The starting design was a 65-residue helical minibinder against chicken interferon lambda-3. Its second helix lay along the target and supplied most of the interface, with the first helix contributing alongside.

Target sequence: FPQVTPKKSCSLSKYQFPAPLELKAVWRMKEQFEDIMLLTNRKCNTRLFHRKWDIAELSVPDRITLVEAELDLTITVLTNPTTQRLAETCQQPLAFLTQVQEDLRDCLALEAPSHQPSGKLRHWLQKLKTAKKKETAGCLEASAILHIFQVLNDLRCAAQREDCT

Starting binder: NNELSLAELREFARAGARNPRLMLRRGGDNPDVRDAADAEIRYFSAYFRRMAGISPEEFLRMVRQ

Predicted structure:
């Protein structure tokens, strides 16, 4: 007799709105590392985070997969900062984002262990994978920090699970 | 406890307005900079409403009186 057990769930609700101290640390890091001129004056792929579709269109497992991939890039660049200023300011954001990534991975493994990305998510993940191989460390770093609030909006939507406008 | 003081709310509301403006002044011709500024505005607005119950613009109007 197949048992339709209640889907085990994990709570990501604490990541909809991080504690004020964590948000302040992200803001401070971004303010002190704003290198917009790098993106406008260099041949960086500035469209790394661009999507034509809204994260709200994705299933919850796809939302979690998307944010996990965004965090993987972000954590990678913050773990290997190109300047001493970033190395100093990124410590608290890095610790926070690393904990988020661990929780997302655990949540996906618990709730959707055989999950495969949808076609549009898969295409976007391949674009990101290609950019990680082709872009310089400085371009990846600037892109990840420039778009950190898009990542936080995506995280809020993944954590909200339902309508996330 | 996630309570914010009046001074902290004022700081958040002012930073949420200032930072996207600075981004757009420095690089607003770049569509990725515009998207990033929009994302920061959206995130902060949602965050501030969660913490304060009103928009940051409404909050700033109230404290200027």
């Amino acid at each position: 007799f197949p048992q339709v057990t209640p889907k085990k769930s994990c709570s990501l609700s604490k990541y909809q709105f991080p504690a004020p101290l964590e948000l302040k640390a992200v803001w401070r890091m971004k303010e002190q590392f704003e290198d917009i001129m790098l993106l406008t004056n260099r041949k960086c792929n500035t469209r790394l985070f661009h999507r034509k579709w809204d994260i709200a269109e994705l299933s919850v497992p796809d939302r979690i997969t998307l944010v996990e991939a965004e965090l993987d890039l972000t954590i990678t660049v913050l773990t290997n900062p190109t300047t001493q200023r970033l190395a100093e300011t990124c410590q608290q954001p890095l610790a926070f984002l690393t904990q988020v990534q661990e929780d997302l991975r655990d949540c996906l493994a618990l709730e959707a262990p055989s999950h495969q990305p949808s076609g549009k998510l898969r295409h976007w993940l391949q674009k990101l994978k290609t950019a990680k191989k082709k872009e310089t460390a400085g371009c990846l770093e600037a892109s990840a920090i420039l778009h950190i609030f898009q990542v936080l909006n995506d995280l809020r939507c993944a954590a909200q699970r339902e309508d996330c406008t | 406890n996630n309570e914010l003081s009046l001074a902290e709310l004022r700081e958040f509301a002012r930073a949420g307005a200032r930072n996207p403006r600075l981004m757009l002044r420095r690089g607003g011709d770049n569509p990725d900079v515009r998207d990033a500024a929009d994302a920061e505005i959206r995130y902060f607005s949602a965050y501030f409403r969660r913490m304060a119950g009103i928009s940051p613009e409404e909050f700033l109007r109230m404290v200027r009186q």

All the structures and outcomes described here were predicted by computation, and none was measured.

On binder helix 2, Tyr43 sat among the target's Leu23, Phe149, Leu152 and Asn153, while Tyr47 covered Phe17, Pro18 and Leu23. The binder's Asp32 and Glu40 formed salt bridges with target Arg47 and Lys30, respectively. From helix 1, Phe12 and Ala15 rested against target Trp27.

The first mutant combined Y43F and L60A and was predicted to bind about as well as the start. Phe43 kept the tyrosine's neighbours and added target Pro18, suggesting that the ring did much of the work there. Position 60, on helix 3, had no lasting target contact as either residue. Neither substitution was kept.

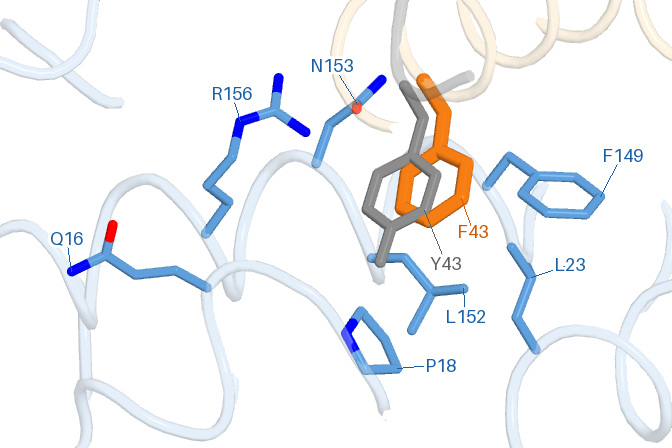
Y43F among target Pro18, Leu23, Phe149, Leu152 and Asn153, with the old side chain gray, the new one orange and target residues blue. Only one of the repeated predictions is pictured each time, with dashes for its possible hydrogen bonds; the text follows the consensus of the predictions, so the two can differ.

A36Y with A46V also left the score essentially unchanged. On helix 2, Tyr36 reached target His147 as well as Leu146, and Val46 reached Phe17 as well as Arg156. Meanwhile the binder's Arg18 and Asn19 let go of target Glu31, which may have offset the extra packing. The parent sequence stayed as it was.

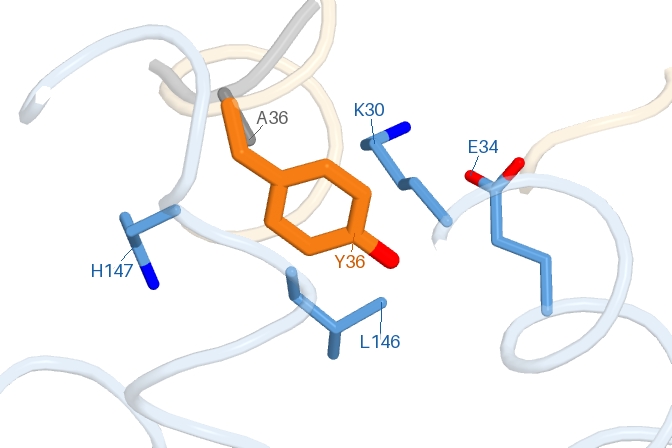
A36Y beside target Leu146 and His147, with Lys30 and Glu34 also shown.

D32Y was predicted to bind worse and was dropped. Asp32 had hydrogen-bonded to Thr46 and the backbone of Arg47 in a target loop, besides pairing with the arginine's charge. Tyrosine still touched both, hydrogen-bonded to Arg47 and reached His50, but could form no salt bridge. A compact acid probably suited this loop better than a large neutral ring.

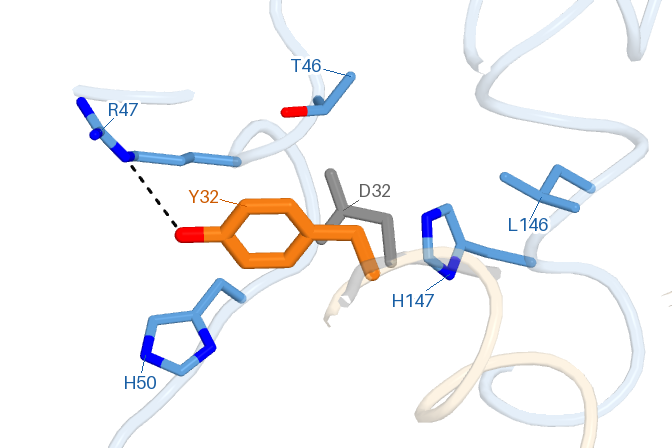
D32Y with target Thr46, Arg47 and His50.

N19L was predicted to be harmless but offered no gain, so it was not retained. On helix 1, leucine exchanged the asparagine's hydrogen bond to target Glu31 for packing against Lys30, Glu31 and Phe149. The binder's Phe12 lost touch with target Trp27, and overall the trade appeared even.

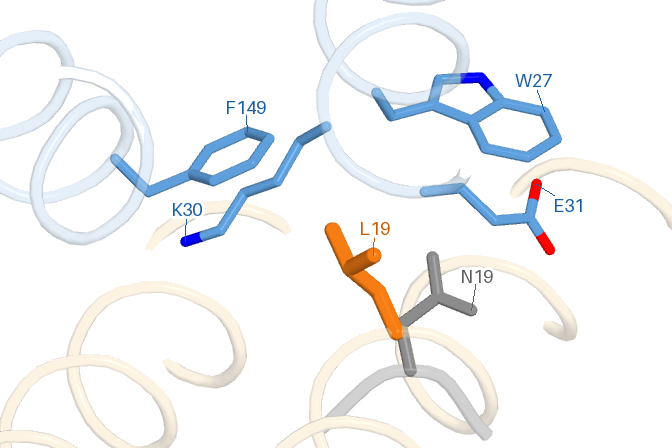
N19L near target Trp27, Lys30, Glu31 and Phe149.

N19E, at the same position, was slightly superior by the score and became the parent sequence. Glu19 gave up the hydrogen bond to target Glu31 and found no steady partner. Elsewhere, binder Glu11 gained contact with target Trp27 and binder Phe12 with target Leu23, while other contacts lapsed. Helix 1 may have settled a little differently, but the contacts did not clearly explain the small gain.

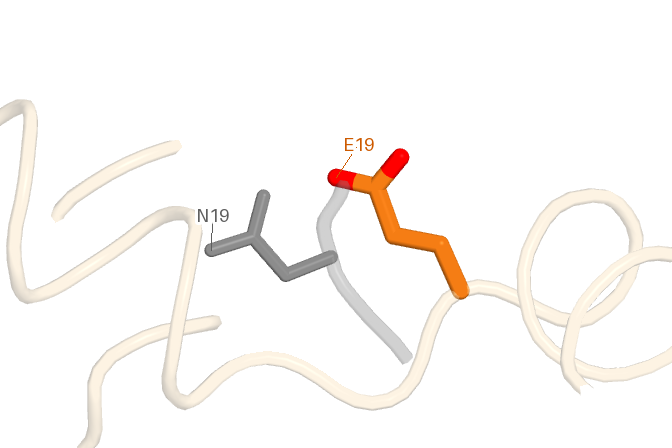
N19E, with the old binder laid onto the new pose and no target residue near enough to draw.

Adding G16A made no appreciable difference to predicted binding, and the parent sequence kept its glycine. Alanine generally stabilizes a helix relative to glycine, but neither residue at this helix 1 position engaged the target consistently.

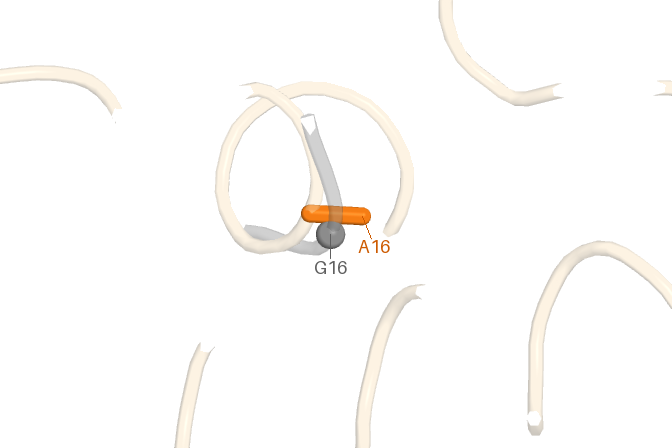
G16A, with no target residue close enough to show.

D38E likewise came out level and was set aside. The substitution lengthened an acidic side chain on helix 2 by one carbon, and neither version held a contact with the target.

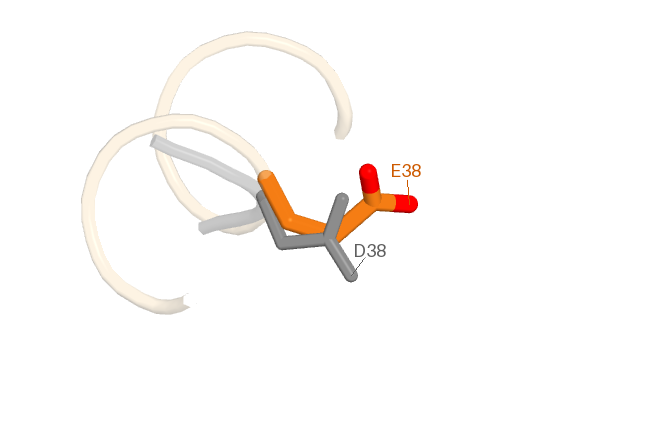
D38E, with no target residue within drawing range.

The mutant pairing G16A with Y43F was expected to be a weaker binder and was not kept. Ala16 remained off the target and Phe43 had the same neighbours as in the first mutant, but binder Ala39 lost target Phe149 and binder Ala46 lost Arg156. Because G16A alone had been neutral in this parent sequence, removing the tyrosine hydroxyl seemed costly here. Y43F had been tolerated alongside L60A, however, so its effect apparently depended on the surrounding sequence.

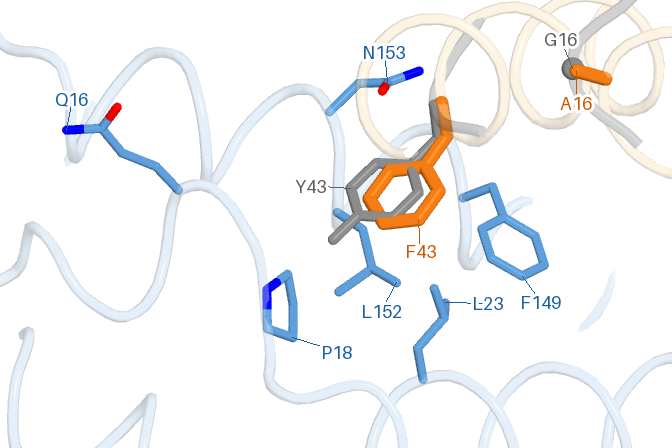
Y43F and G16A, with target Pro18, Leu23, Phe149, Leu152 and Asn153.

A39S together with E40M was predicted to bind better, and both entered the parent sequence. Ser39 reproduced the alanine's contacts with target Phe149 and Gln150 and its backbone hydrogen bond to Asn153. Glu40 had made polar bonds to target Trp27 and Lys30, but had also lain against Phe149 and near the like charge of Glu31. Methionine fitted against Trp27, Lys30 and Phe149 without that repulsion. A flexible nonpolar chain plausibly suited this aromatic patch better, although this mutant alone could not separate the two substitutions.

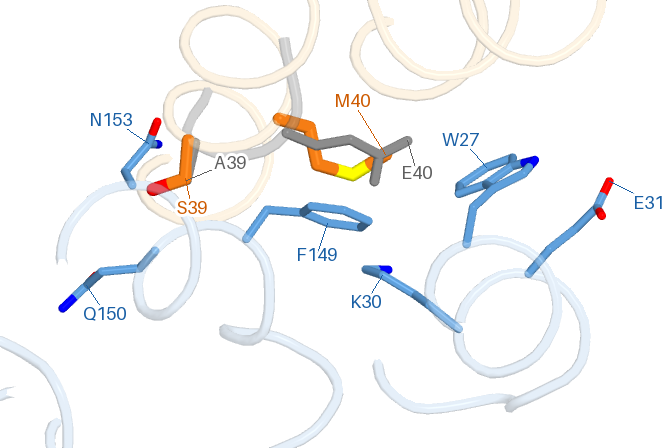
E40M and A39S with target Trp27, Lys30, Glu31, Phe149, Gln150 and Asn153.

P31Y plus D32S was far inferior by the score and was discarded. Pro31 had leaned on target Arg47, whereas Tyr31 met Met37, Cys44, Ala142 and Leu146 in a shifted pose. Ser32 only grazed target Arg47 and His147, having lost the salt bridge and the hydrogen bond to Thr46. As with D32Y, losing the acid was a likely cost, though replacing proline with a bulky ring could also have contributed.

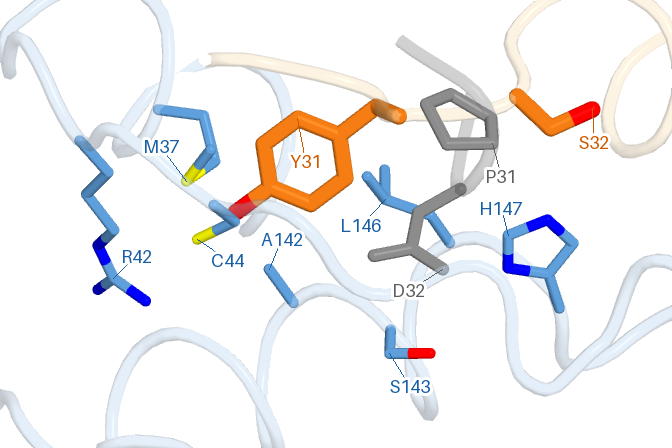
P31Y and D32S, with the old binder laid onto the new pose, near target Met37, Cys44, Ala142, Leu146 and His147.

Y43R was predicted to be very harmful and went no further. The binder could no longer be placed reliably, so there were no new contacts to interpret. Tyrosine had occupied a largely hydrophobic site lined by target Leu23, Phe149 and Leu152, where a charged arginine would probably be expensive to bury.

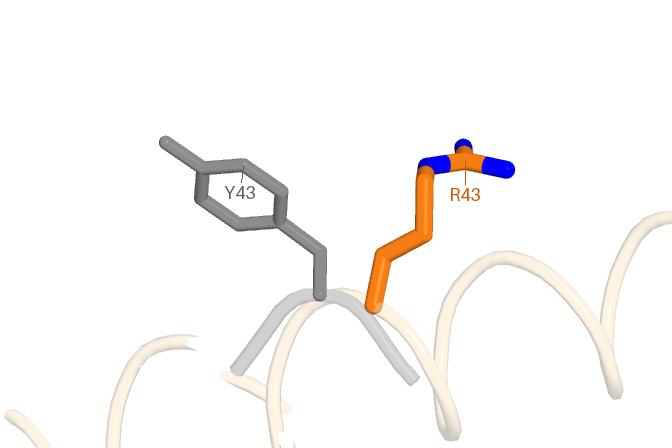
Y43R, with the old binder overlaid on the new pose and no target residue close enough to draw.

With R14K and S39Y, expected binding stayed about the same, and neither was adopted. Lys14 on helix 1 preserved the arginine's salt bridge to target Glu31. Tyr39 lay against target Gln150 and Asn153 but lacked the serine's Phe149 contact and backbone hydrogen bond. New polar links from binder Asp35 to target His50 and from binder Arg42 to target Asp54 may have compensated.

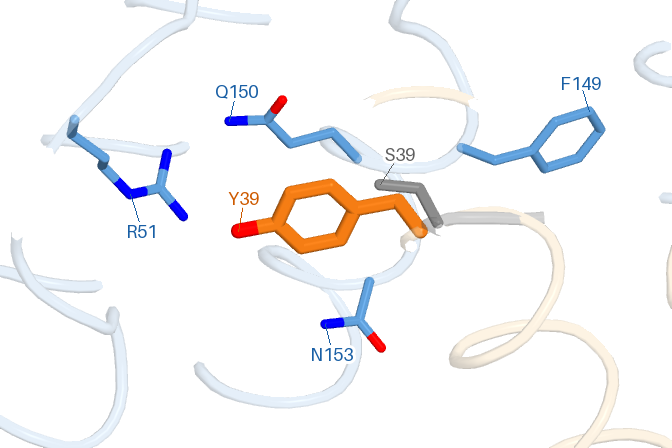
S39Y beside target Arg51, Phe149, Gln150 and Asn153.

E11L was neutral by the score and was also left behind. Leucine maintained this helix 1 position's packing with target Lys24 and Trp27. It gave up a hydrogen bond to Trp27 and a salt bridge to Arg28, but also removed a negative charge near Glu31, so the effects may have cancelled.

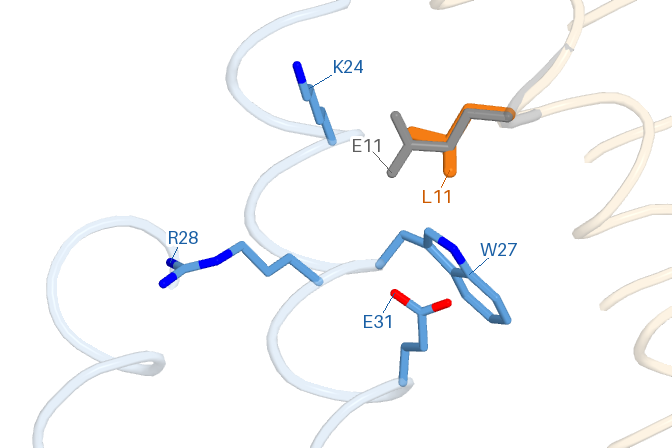
E11L with target Lys24, Trp27, Arg28 and Glu31.

Combining G16A with the reversion S39A gave a mutant expected to be a stronger binder, and both were carried forward. Ala16 just brushed target Trp27, while Ala39 kept the Gln150 contact and the backbone hydrogen bond to Asn153. Binder Leu4, Leu9 and Phe12 gained contacts with target Leu21, Pro20 and Trp27, respectively, as binder Glu11 lost several. Two helix-favouring alanines may have helped seat these hydrophobic residues. Neither could be credited alone, particularly as G16A had been neutral in an earlier parent sequence.

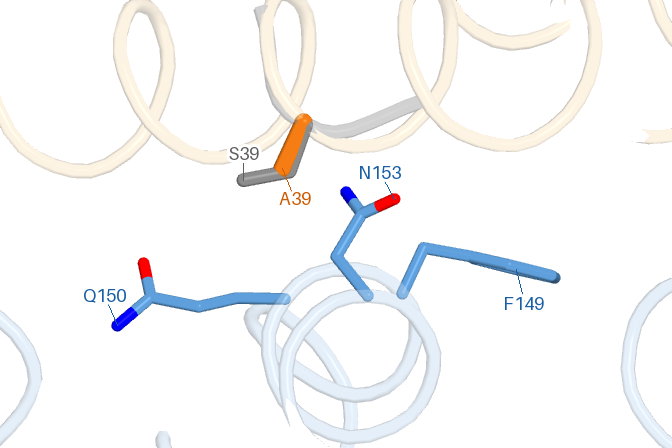
S39A next to target Phe149, Gln150 and Asn153.

A36W with A39R was predicted to bind far worse and was rejected. The two alanines had sat against target Leu146 and Gln150, and the mutant yielded no dependable binding pose. Two large side chains may have crowded helix 2 off the target. Tyrosine had been tolerated at each position in separate mutants, so the cause could have been the combined bulk, tryptophan's shape or arginine's charge.

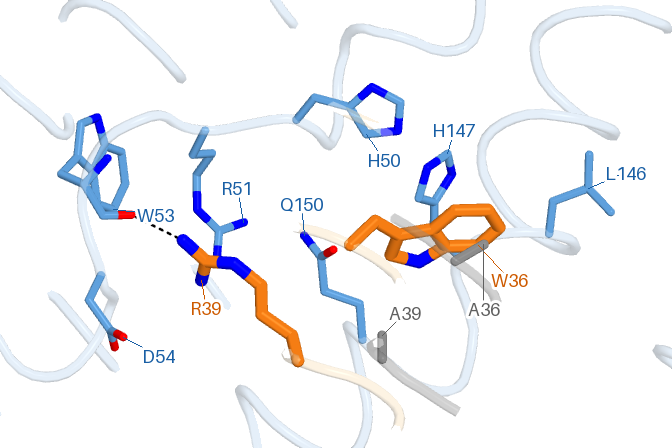
A36W and A39R with target His50, Arg51, Trp53, Leu146, His147 and Gln150.

The best design overall carried G16A, N19E and E40M. It was predicted to bind far better than the start, with a confidently modelled interface.

Final binder: NNELSLAELREFARAAAREPRLMLRRGGDNPDVRDAADAMIRYFSAYFRRMAGISPEEFLRMVRQ

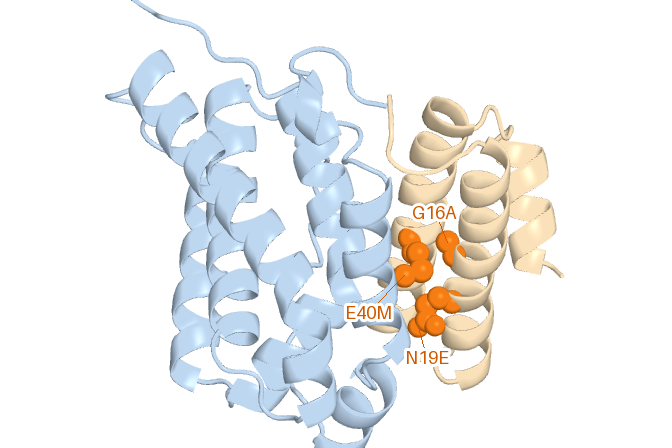
The final complex, with the target pale blue, the binder pale orange and side chains that differ from the start as orange spheres.

Taken together, the predictions favored a hydrophobic face on helix 2 with an acidic anchor at one end. Binder Tyr43, Phe44 and Tyr47 covered the target surface formed by Phe17, Pro18, Leu23, Trp27, Phe149 and Leu152, and tyrosine was the safest residue tried at 43. Position 40 did better with methionine than glutamate, since E40M was the only difference between the final design and the neutral G16A mutant. The anchor was binder Asp32, paired with target Arg47.

The favored design also kept alanine at binder positions 16, 36 and 39, and laid Leu4, Leu9 and Phe12 along the target helix from Pro20 to Trp27. Glutamate had a slight edge at binder position 19 and paired with target Lys30 in the final model, while binder positions 11, 14, 38, 46 and 60 tolerated the substitutions tried. The predictions argued against putting arginine at 43, giving up the acid at 32, or introducing tryptophan at 36 together with arginine at 39.